Biochemist: The target is a bacterial 8-oxoguanine DNA glycosylase/AP lyase: MNNPLHCVKRQDIHLTLETIRVVHAERRVQIKRRLDEFSAIWKSGSNDLLWEEMVYCFFTGGCSAKMGLKAVAASRHLLQNGSREELTQSLLGVHRYPNARSGYVVASREILREQCDFDIRKALAANNDFHGRRDWLVKEIKGLGYKEASHFLRNIGFRGYAILDKHVLRCMAELRLIEDPKPPSTRLRYLNTEALLKQFAISYDLDFDELDLVLWSIKTGEILK

The starting binder is: SDELDAVLAGLPREEAIDLIMERAIGLLRESMDDPEAEAVLRRNLARVERLGRQPGNTPQDRAMIEEAKEELKALIREVRERQAARAA

Computed backbone of the complex, before any changes:
């Protein structure tokens, strides 16, 4: 005998706090190692490495992390001085949007040279404001929306930025933190959704940046950057 | 082909766009100099344009459709330029 509430429950809710705690414990070593890698980039990474991490985020915008990794590997030798045409060629068959993403690389490289003499570390360090730092990236760097800027900041060692991609948003909907896993369409909606996930982490004594990796891995099976 | 169009009709918008772009880009990697390369790209551009005319596109769907359209148009220009240079 099937209870209608039981059917709705199975369709609407597949993620529980217990599942999060089990996956977190199971992948604790991988999660800690990945976060340490991010922290090490901020501690001692070169501006070239910070740039490469930013480009990785251009390549994952609207695309998979695996596609982004392959795309960085294919284009790495061109990121500093490659023409748009050379970059596009390197991404053919590797990335779904080789021309558009090459445009982000060239445009952003020029902006960083003009505005901070390519000293990305200094530019980010000078902005101690959590919101201002991300807002600057979104405003000035073509190819970085709020999700991509948050992703970049996390990958280079900043803490507390939510990466509200489709996987994390689906987890939030299954946890009943949001009604619909739609990407936030405005700055205010991004901040409000981020706050909901932070409140969930606080309420259950979960490290926020570890939680991001756990949720993503529940949907993908992997711990990636 | 009619088979691809049938598969696309059954997919969520994001997955349909991804499949269209993967097929267009994959063929281009192997055969940018193929005399059919531009025609393949234009067929896939038409597919993306049809998705854009369908009801029910979210703002995110519309943004993805516009990005796909602009990418395919740019690749068409590159193929035409490359093939014109080879004919010279």
């Amino acid at each position: 005998m099937n209870n209608p509430l039981h059917c709705v429950k199975r369709q609407d809710i597949h993620l529980t706090l217990e599942t999060i705690r089990v996956v977190h414990a199971e992948r604790r070593v991988q999660i800690k190692r990945r976060l340490d890698e991010f922290s090490a980039i901020w501690k001692s990474g070169s501006n070239d490495l910070l740039w490469e991490e930013m480009v990785y985020c251009f390549f994952t915008g609207g695309c998979s992390a695996k596609m982004g990794l392959k795309a960085v590997a294919a284009s790495r030798h061109l990121l500093q001085n490659g023409s748009r045409e050379e970059l596009t060629q390197s991404l053919l068959g590797v990335h779904r949007y080789p021309n558009a993403r090459s445009g982000y690389v060239v445009a952003s490289r020029e902006i960083l040279r003009e505005q901070c003499d390519f000293d990305i570390r200094k530019a980010l360090a000078a902005n101690n404001d959590f919101h201002g730092r991300r807002d600057w990236l979104v405003k000035e760097i073509k190819g970085l929306g709020y999700k991509e800027a948050s992703h970049f900041l996390r990958n280079i060692g900043f803490r507390g930025y939510a990466i509200l991609d489709k996987h994390v948003l689906r987890c939030m909907a299954e946890l009943r933190l949001i009604e619909d896993p739609k990407p936030p369409s405005t700055r205010l909606r991004y901040l409000n959704t981020e706050a909901l996930l932070k409140q969930f982490a606080i309420s259950y004594d979960l490290d926020f940046d570890e939680l991001d990796l756990v949720l993503w891995s529940i949907k993908t099976g992997e711990i990636l950057k | 082909s009619d088979e691809l169009d049938a598969v696309l009709a059954g997919l969520p918008r994001e997955e349909a766009i991804d499949l269209i772009m993967e097929r267009a880009i994959g063929l281009l990697r192997e055969s940018m100099d193929d005399p059919e390369a531009e025609a393949v790209l234009r067929r896939n551009l038409a597919r993306v344009e049809r998705l854009g005319r369908q009801p029910g596109n979210t703002p995110q769907d519309r943004a993805m459709i516009e990005e796909a359209k602009e990418e395919l148009k740019a690749l068409i220009r590159e193929v035409r330029e490359r093939q014109a240079a080879r004919a010279a």

Structural biologist: All structures here are models, so every effect on binding is a prediction, not a measurement.

Biochemist: With the starting binder as the template, what does R29→V do?

Structural biologist: It is predicted to impair binding. In binder helix 2, R29 lies against target L92 and G93 and hydrogen-bonds to the G93 backbone. Valine is short and has no side-chain donor, which may be why the mutant cannot be placed reliably on the target.

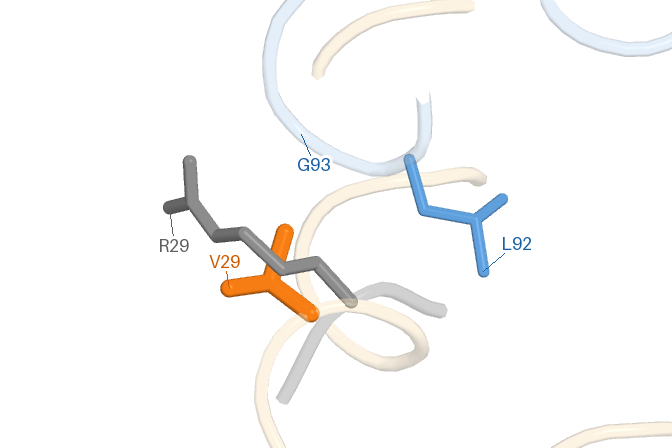
R29→V near target L92 and G93, with the old side chain gray, the new one orange and target residues blue. The close-ups each come from a single predicted structure, whose polar contacts are dashed; the discussion ignores those that don't recur across predictions.

Biochemist: What about M21→I, in the same helix?

Structural biologist: The modelled interface deteriorates. M21 rests against target R96 and Y97, and with isoleucine the binding mode becomes uncertain. Both are hydrophobic, so methionine's reach and flexibility probably matter.

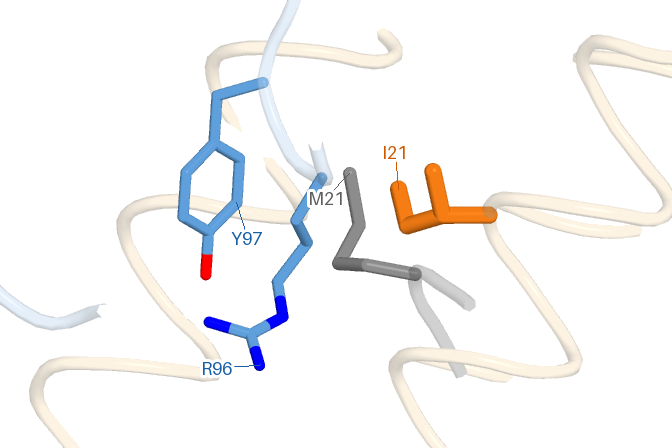
M21→I with target R96 and Y97.

Biochemist: And E71→L, in binder helix 4?

Structural biologist: That is predicted to destabilize the complex severely. E71 fits against target Y97, P98 and N99 and hydrogen-bonds to the backbone of N99 and A100, where a helix begins. Backbone NH groups at a helix start suit a carboxylate. Leucine cannot accept those bonds, and no dependable pose emerges.

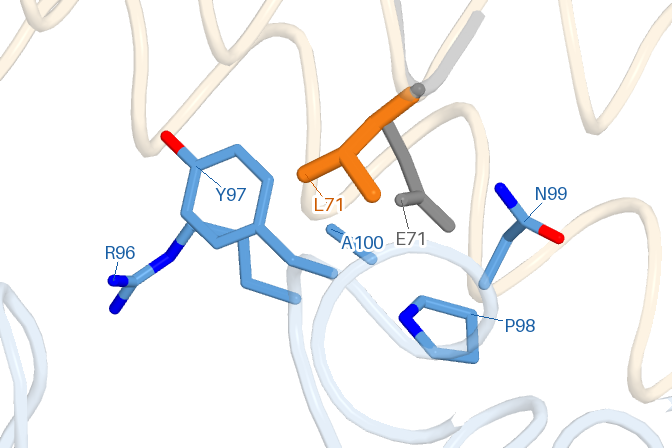
E71→L laid onto the template's pose, with target R96, Y97, P98, N99 and A100.

Biochemist: How does L75→K fare, a turn further along?

Structural biologist: It is predicted to be strongly deleterious, and the binder's placement becomes unclear. L75 only grazes target L92 and P98, so its contacts hardly explain this. A positive charge may be unwelcome near this arginine-rich part of the target.

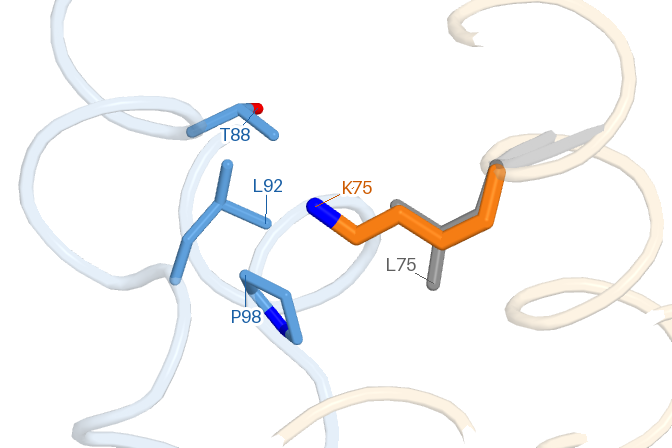
L75→K laid onto the template's pose, with target T88, L92 and P98.

Biochemist: Suppose we combine M32→E/L75→I?

Structural biologist: The pair is predicted to impair binding. M32, in a binder loop, normally covers target L92, which L75 also brushes. The mutant alters both of these hydrophobic neighbours and has no reliable pose, so I cannot separate their effects.

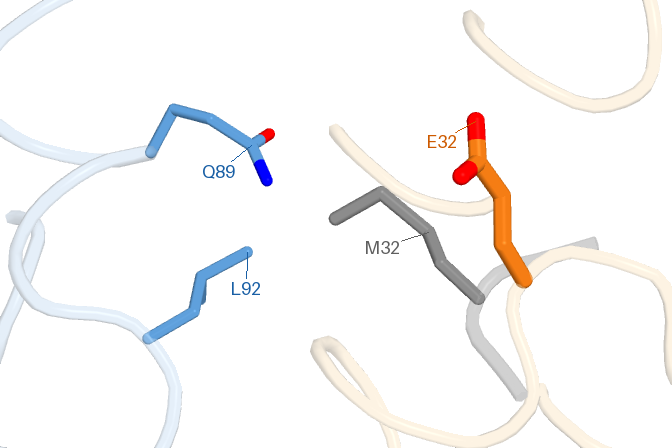
M32→E laid onto the template's pose, with target Q89 and L92.

Biochemist: What happens with E14→F/E71→D?

Structural biologist: The modelled interface deteriorates sharply, leaving no trustworthy pose. Phenylalanine cannot keep the salt bridge from E14, in helix 2, to target K166. Aspartate preserves E71's charge but may be too short to reach the backbone of target N99 and A100. Either replacement could be responsible.

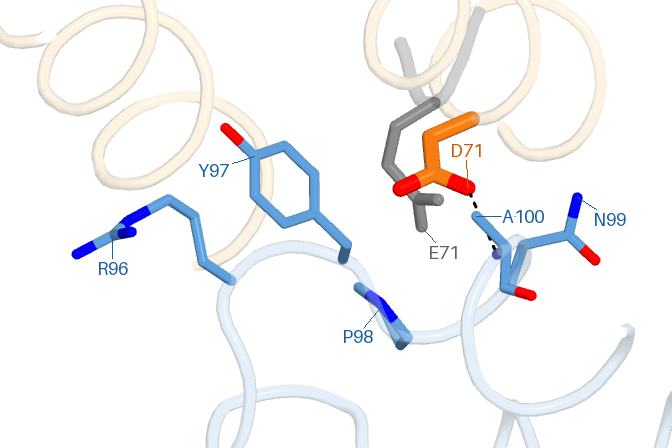
E71→D with target R96, Y97, P98, N99 and A100.

Biochemist: How about L75→E?

Structural biologist: This is predicted to be neutral, so the template stays. The light contact with target L92 and P98 disappears, and the binder shifts. Its E67 gains contact with target A100 and Y104, hydrogen-bonding to the latter, while the E14–K166, I25–P98 and R29–L92 binder–target pairs separate. Position 75 apparently need not be hydrophobic, and the contrast with lysine suggests that the sign of the charge matters.

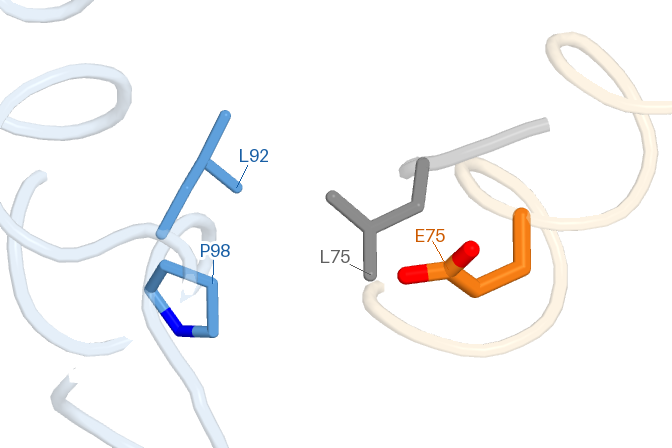
L75→E with target L92 and P98.

Biochemist: And M32→E/E78→N?

Structural biologist: Predicted binding is about unchanged. E32 gives up target L92 and just reaches Q89. In helix 4, E78 skims target T88 and N99, whereas asparagine skims only N99. Binder D18 also loosens against target R96, and M21 leaves Y97. Since M32→E is tolerated here, suspicion for the earlier pair falls on L75→I, though neither is tested alone.

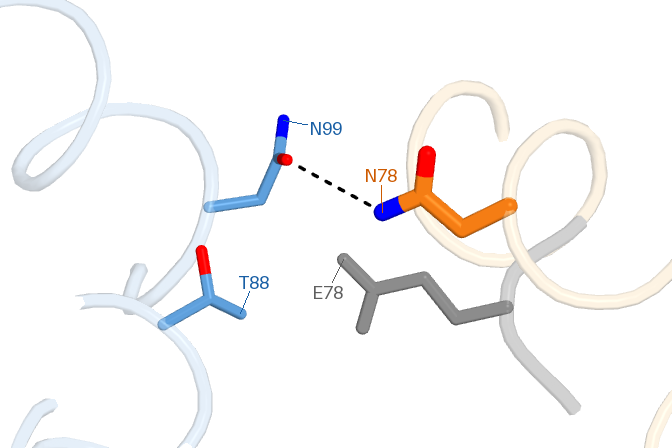
E78→N with target T88 and N99.

Biochemist: What does D18→E/E67→M do?

Structural biologist: It is predicted to be neutral as well. In helix 2, position 18 still touches target R96 but loses its salt bridge. In helix 4, methionine keeps E67's contact with target Y97 but cannot pair with R101. These bridges look dispensable, perhaps because the nonpolar contacts persist.

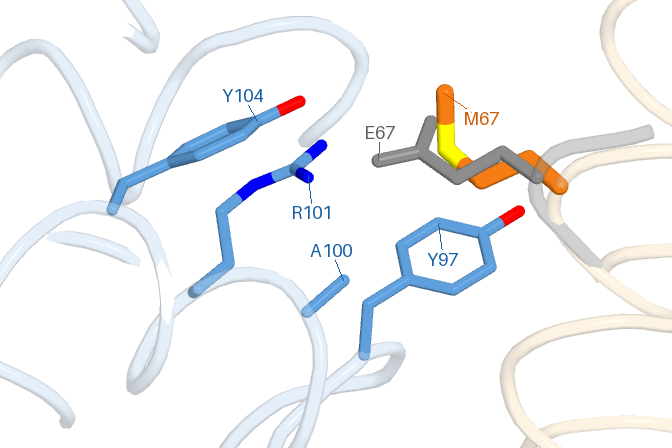
E67→M with target Y97, A100, R101 and Y104.

Biochemist: What comes of I25→V, in helix 2?

Structural biologist: The modelled interface improves, and this mutant becomes the template. I25 contacts target L92, R96 and P98. Valine keeps L92 and P98 but releases R96, which binder E22 now lies against. Removing a methylene may give the arginine room to settle beside that acidic side chain.

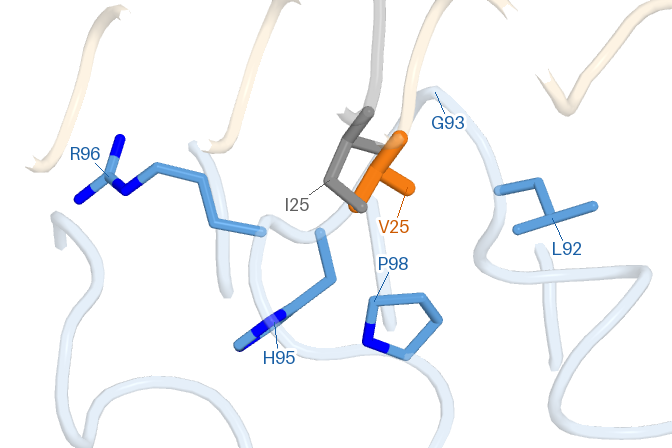
I25→V with target L92, G93, H95, R96 and P98.

Biochemist: On that template, what about V79→A?

Structural biologist: It is predicted to destabilize the complex. Neither side chain at this helix 4 position makes lasting contact with the target, yet binder E22 loses its close fit against target R96. The effect seems indirect, possibly through the binder's own packing.

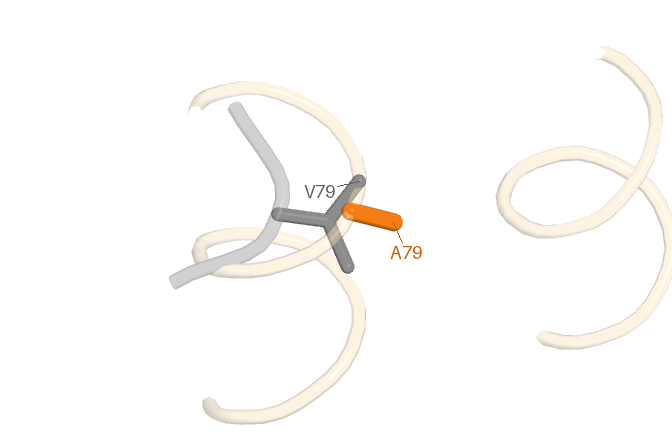
V79→A, with no target residue near enough to draw.

Biochemist: And E71→L, now with V25 present?

Structural biologist: Again it is predicted to impair binding severely. E71 makes the same contacts with target Y97 through A100, and leucine again leaves the pose unresolved. Seeing this in both backgrounds supports the idea that the backbone hydrogen bonds anchor the binder.

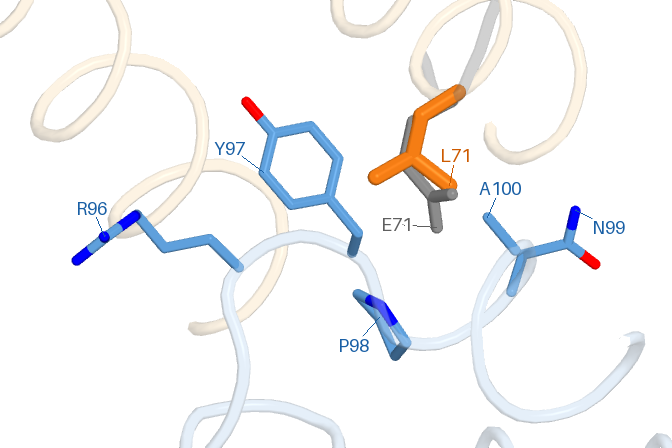
E71→L laid onto the current template's pose, with target R96, Y97, P98, N99 and A100.

Biochemist: What is the effect of E30→D?

Structural biologist: It is predicted to be beneficial, and the template now carries V25 and D30. Neither glutamate nor aspartate at this helix 2 position engages the target steadily, so the contacts do not explain the gain.

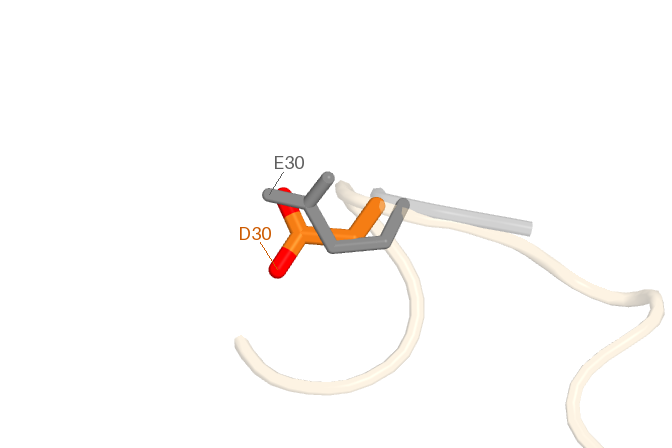
E30→D, with no target residue near enough to draw.

Biochemist: How does E22→D/E78→I turn out?

Structural biologist: It is predicted to stabilize the complex greatly, and both replacements join the template. D22 keeps E22's salt bridge to target R96, though it no longer lies along that side chain. Where E78 only brushed target T88, I78 sits against L92, a good hydrophobic match. Binder V25 moves from target L92 and P98 to G93 and R96, and R29 also leaves L92. A compact ion pair and new nonpolar cover could both help, but I cannot divide the credit.

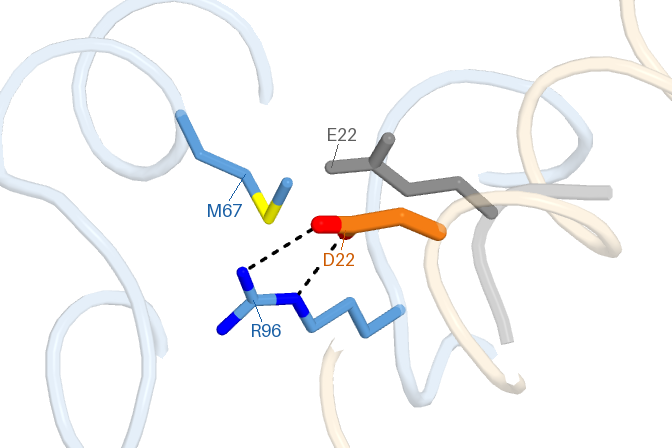
E22→D with target M67 and R96.

Biochemist: What if we then make E67→P?

Structural biologist: Proline is predicted to be deleterious. In this template, E67 contacts target Y97 and A100, forms a salt bridge with R101 and hydrogen-bonds to Y104. P67 retains only a faint touch on Y97. Binder V25 returns from target G93 and R96 to L92 and P98, and I78 loses L92, although E14 regains K166. Methionine is tolerated here in the earlier pair, so I suspect lost packing or a distorted helix 4 more than lost charge.

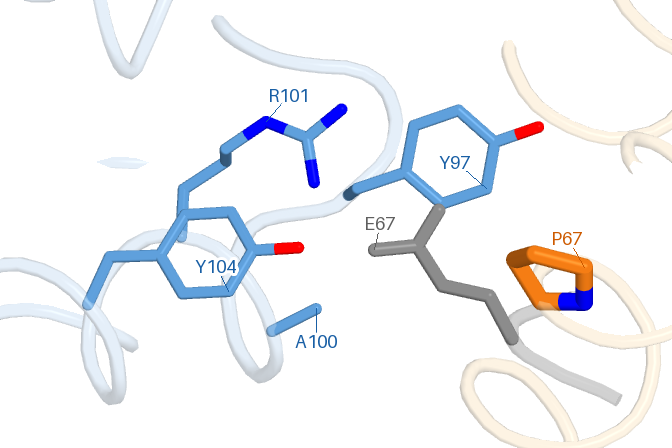
E67→P with target Y97, A100, R101 and Y104.

Biochemist: And Q60→Y/M64→R, both in helix 4?

Structural biologist: The modelled interface deteriorates. Tyrosine sits more fully on target P183 than glutamine does, and R64 grazes target G62 and Y97, where M64 has no lasting contact. Binder D22 and R29 draw closer to target R96 and L92, respectively, but the V25–G93, M32–L92 and E71–P98 binder–target contacts are lost. Gains at the edge may disturb the central fit, though neither replacement can be singled out.

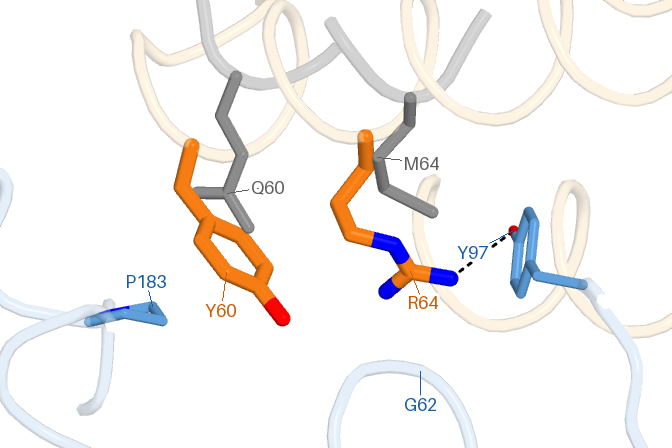
Q60→Y/M64→R with target G62, Y97 and P183.

Biochemist: What does R29→N do?

Structural biologist: It is predicted to be neutral, so the template keeps arginine. By now R29 simply rests against target G93. Asparagine holds that contact and adds a hydrogen bond to the G93 backbone. Compared with valine, tried on the starting binder, this suggests that a polar side chain matters more than charge or length.

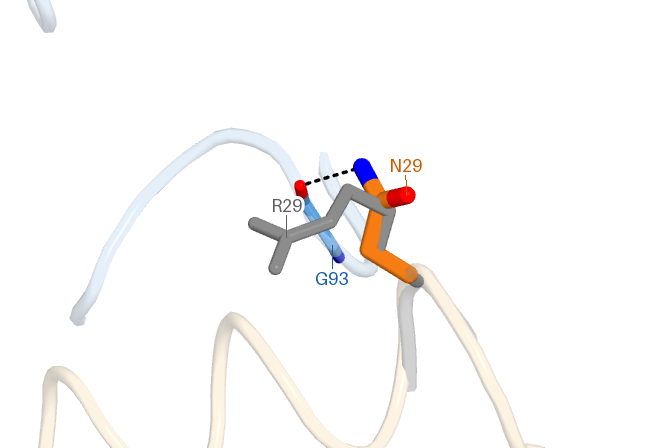
R29→N with target G93.

Biochemist: Which design comes out best overall?

Structural biologist: The one carrying E22→D/I25→V/E30→D/E78→I. It is predicted to bind far better than the starting binder, with a confidently modelled interface. Its sequence is: SDELDAVLAGLPREEAIDLIMDRAVGLLRDSMDDPEAEAVLRRNLARVERLGRQPGNTPQDRAMIEEAKEELKALIRIVRERQAARAA

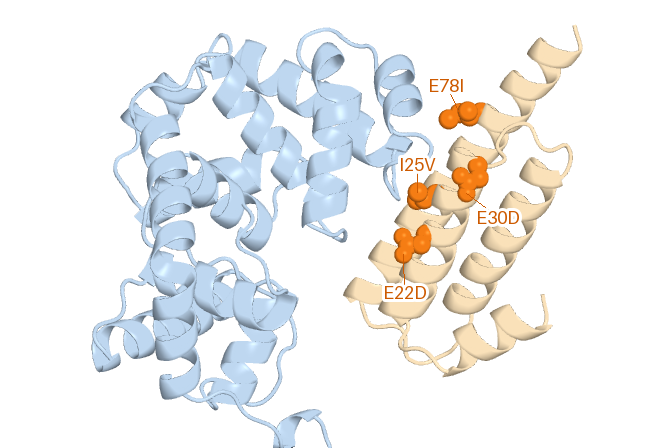
The final complex, with the target pale blue, the binder pale orange and side chains that differ from the start as orange spheres.

Biochemist: So what does this target want from a binder?

Structural biologist: The predictions favor gripping the target stretch from L92 to Y104 with helices 2 and 4. The clearest requirement is glutamate at binder position 71, hydrogen-bonded to the backbone of target N99 and A100, with binder A74 nestled against N99. Around target R96 they favor acidic D18 and D22, a flexible M21 that also reaches Y97, and a small hydrophobic V25. Target G93 suits a polar side chain at binder position 29, either arginine or asparagine. Target L92 is covered by hydrophobic I78 and M32, though M32 appears replaceable. Binder E67 meets target Y97, A100, R101 and Y104, but its charge seems optional. Away from the interface, the models prefer D30 and V79.

They argue against leucine at binder position 71, lysine at 75, proline at 67, isoleucine at 21, valine at 29 and alanine at 79. Aspartate at 71, phenylalanine at 14, isoleucine at 75 and bulkier residues at 60 and 64 are also suspect, although each is seen only alongside another replacement.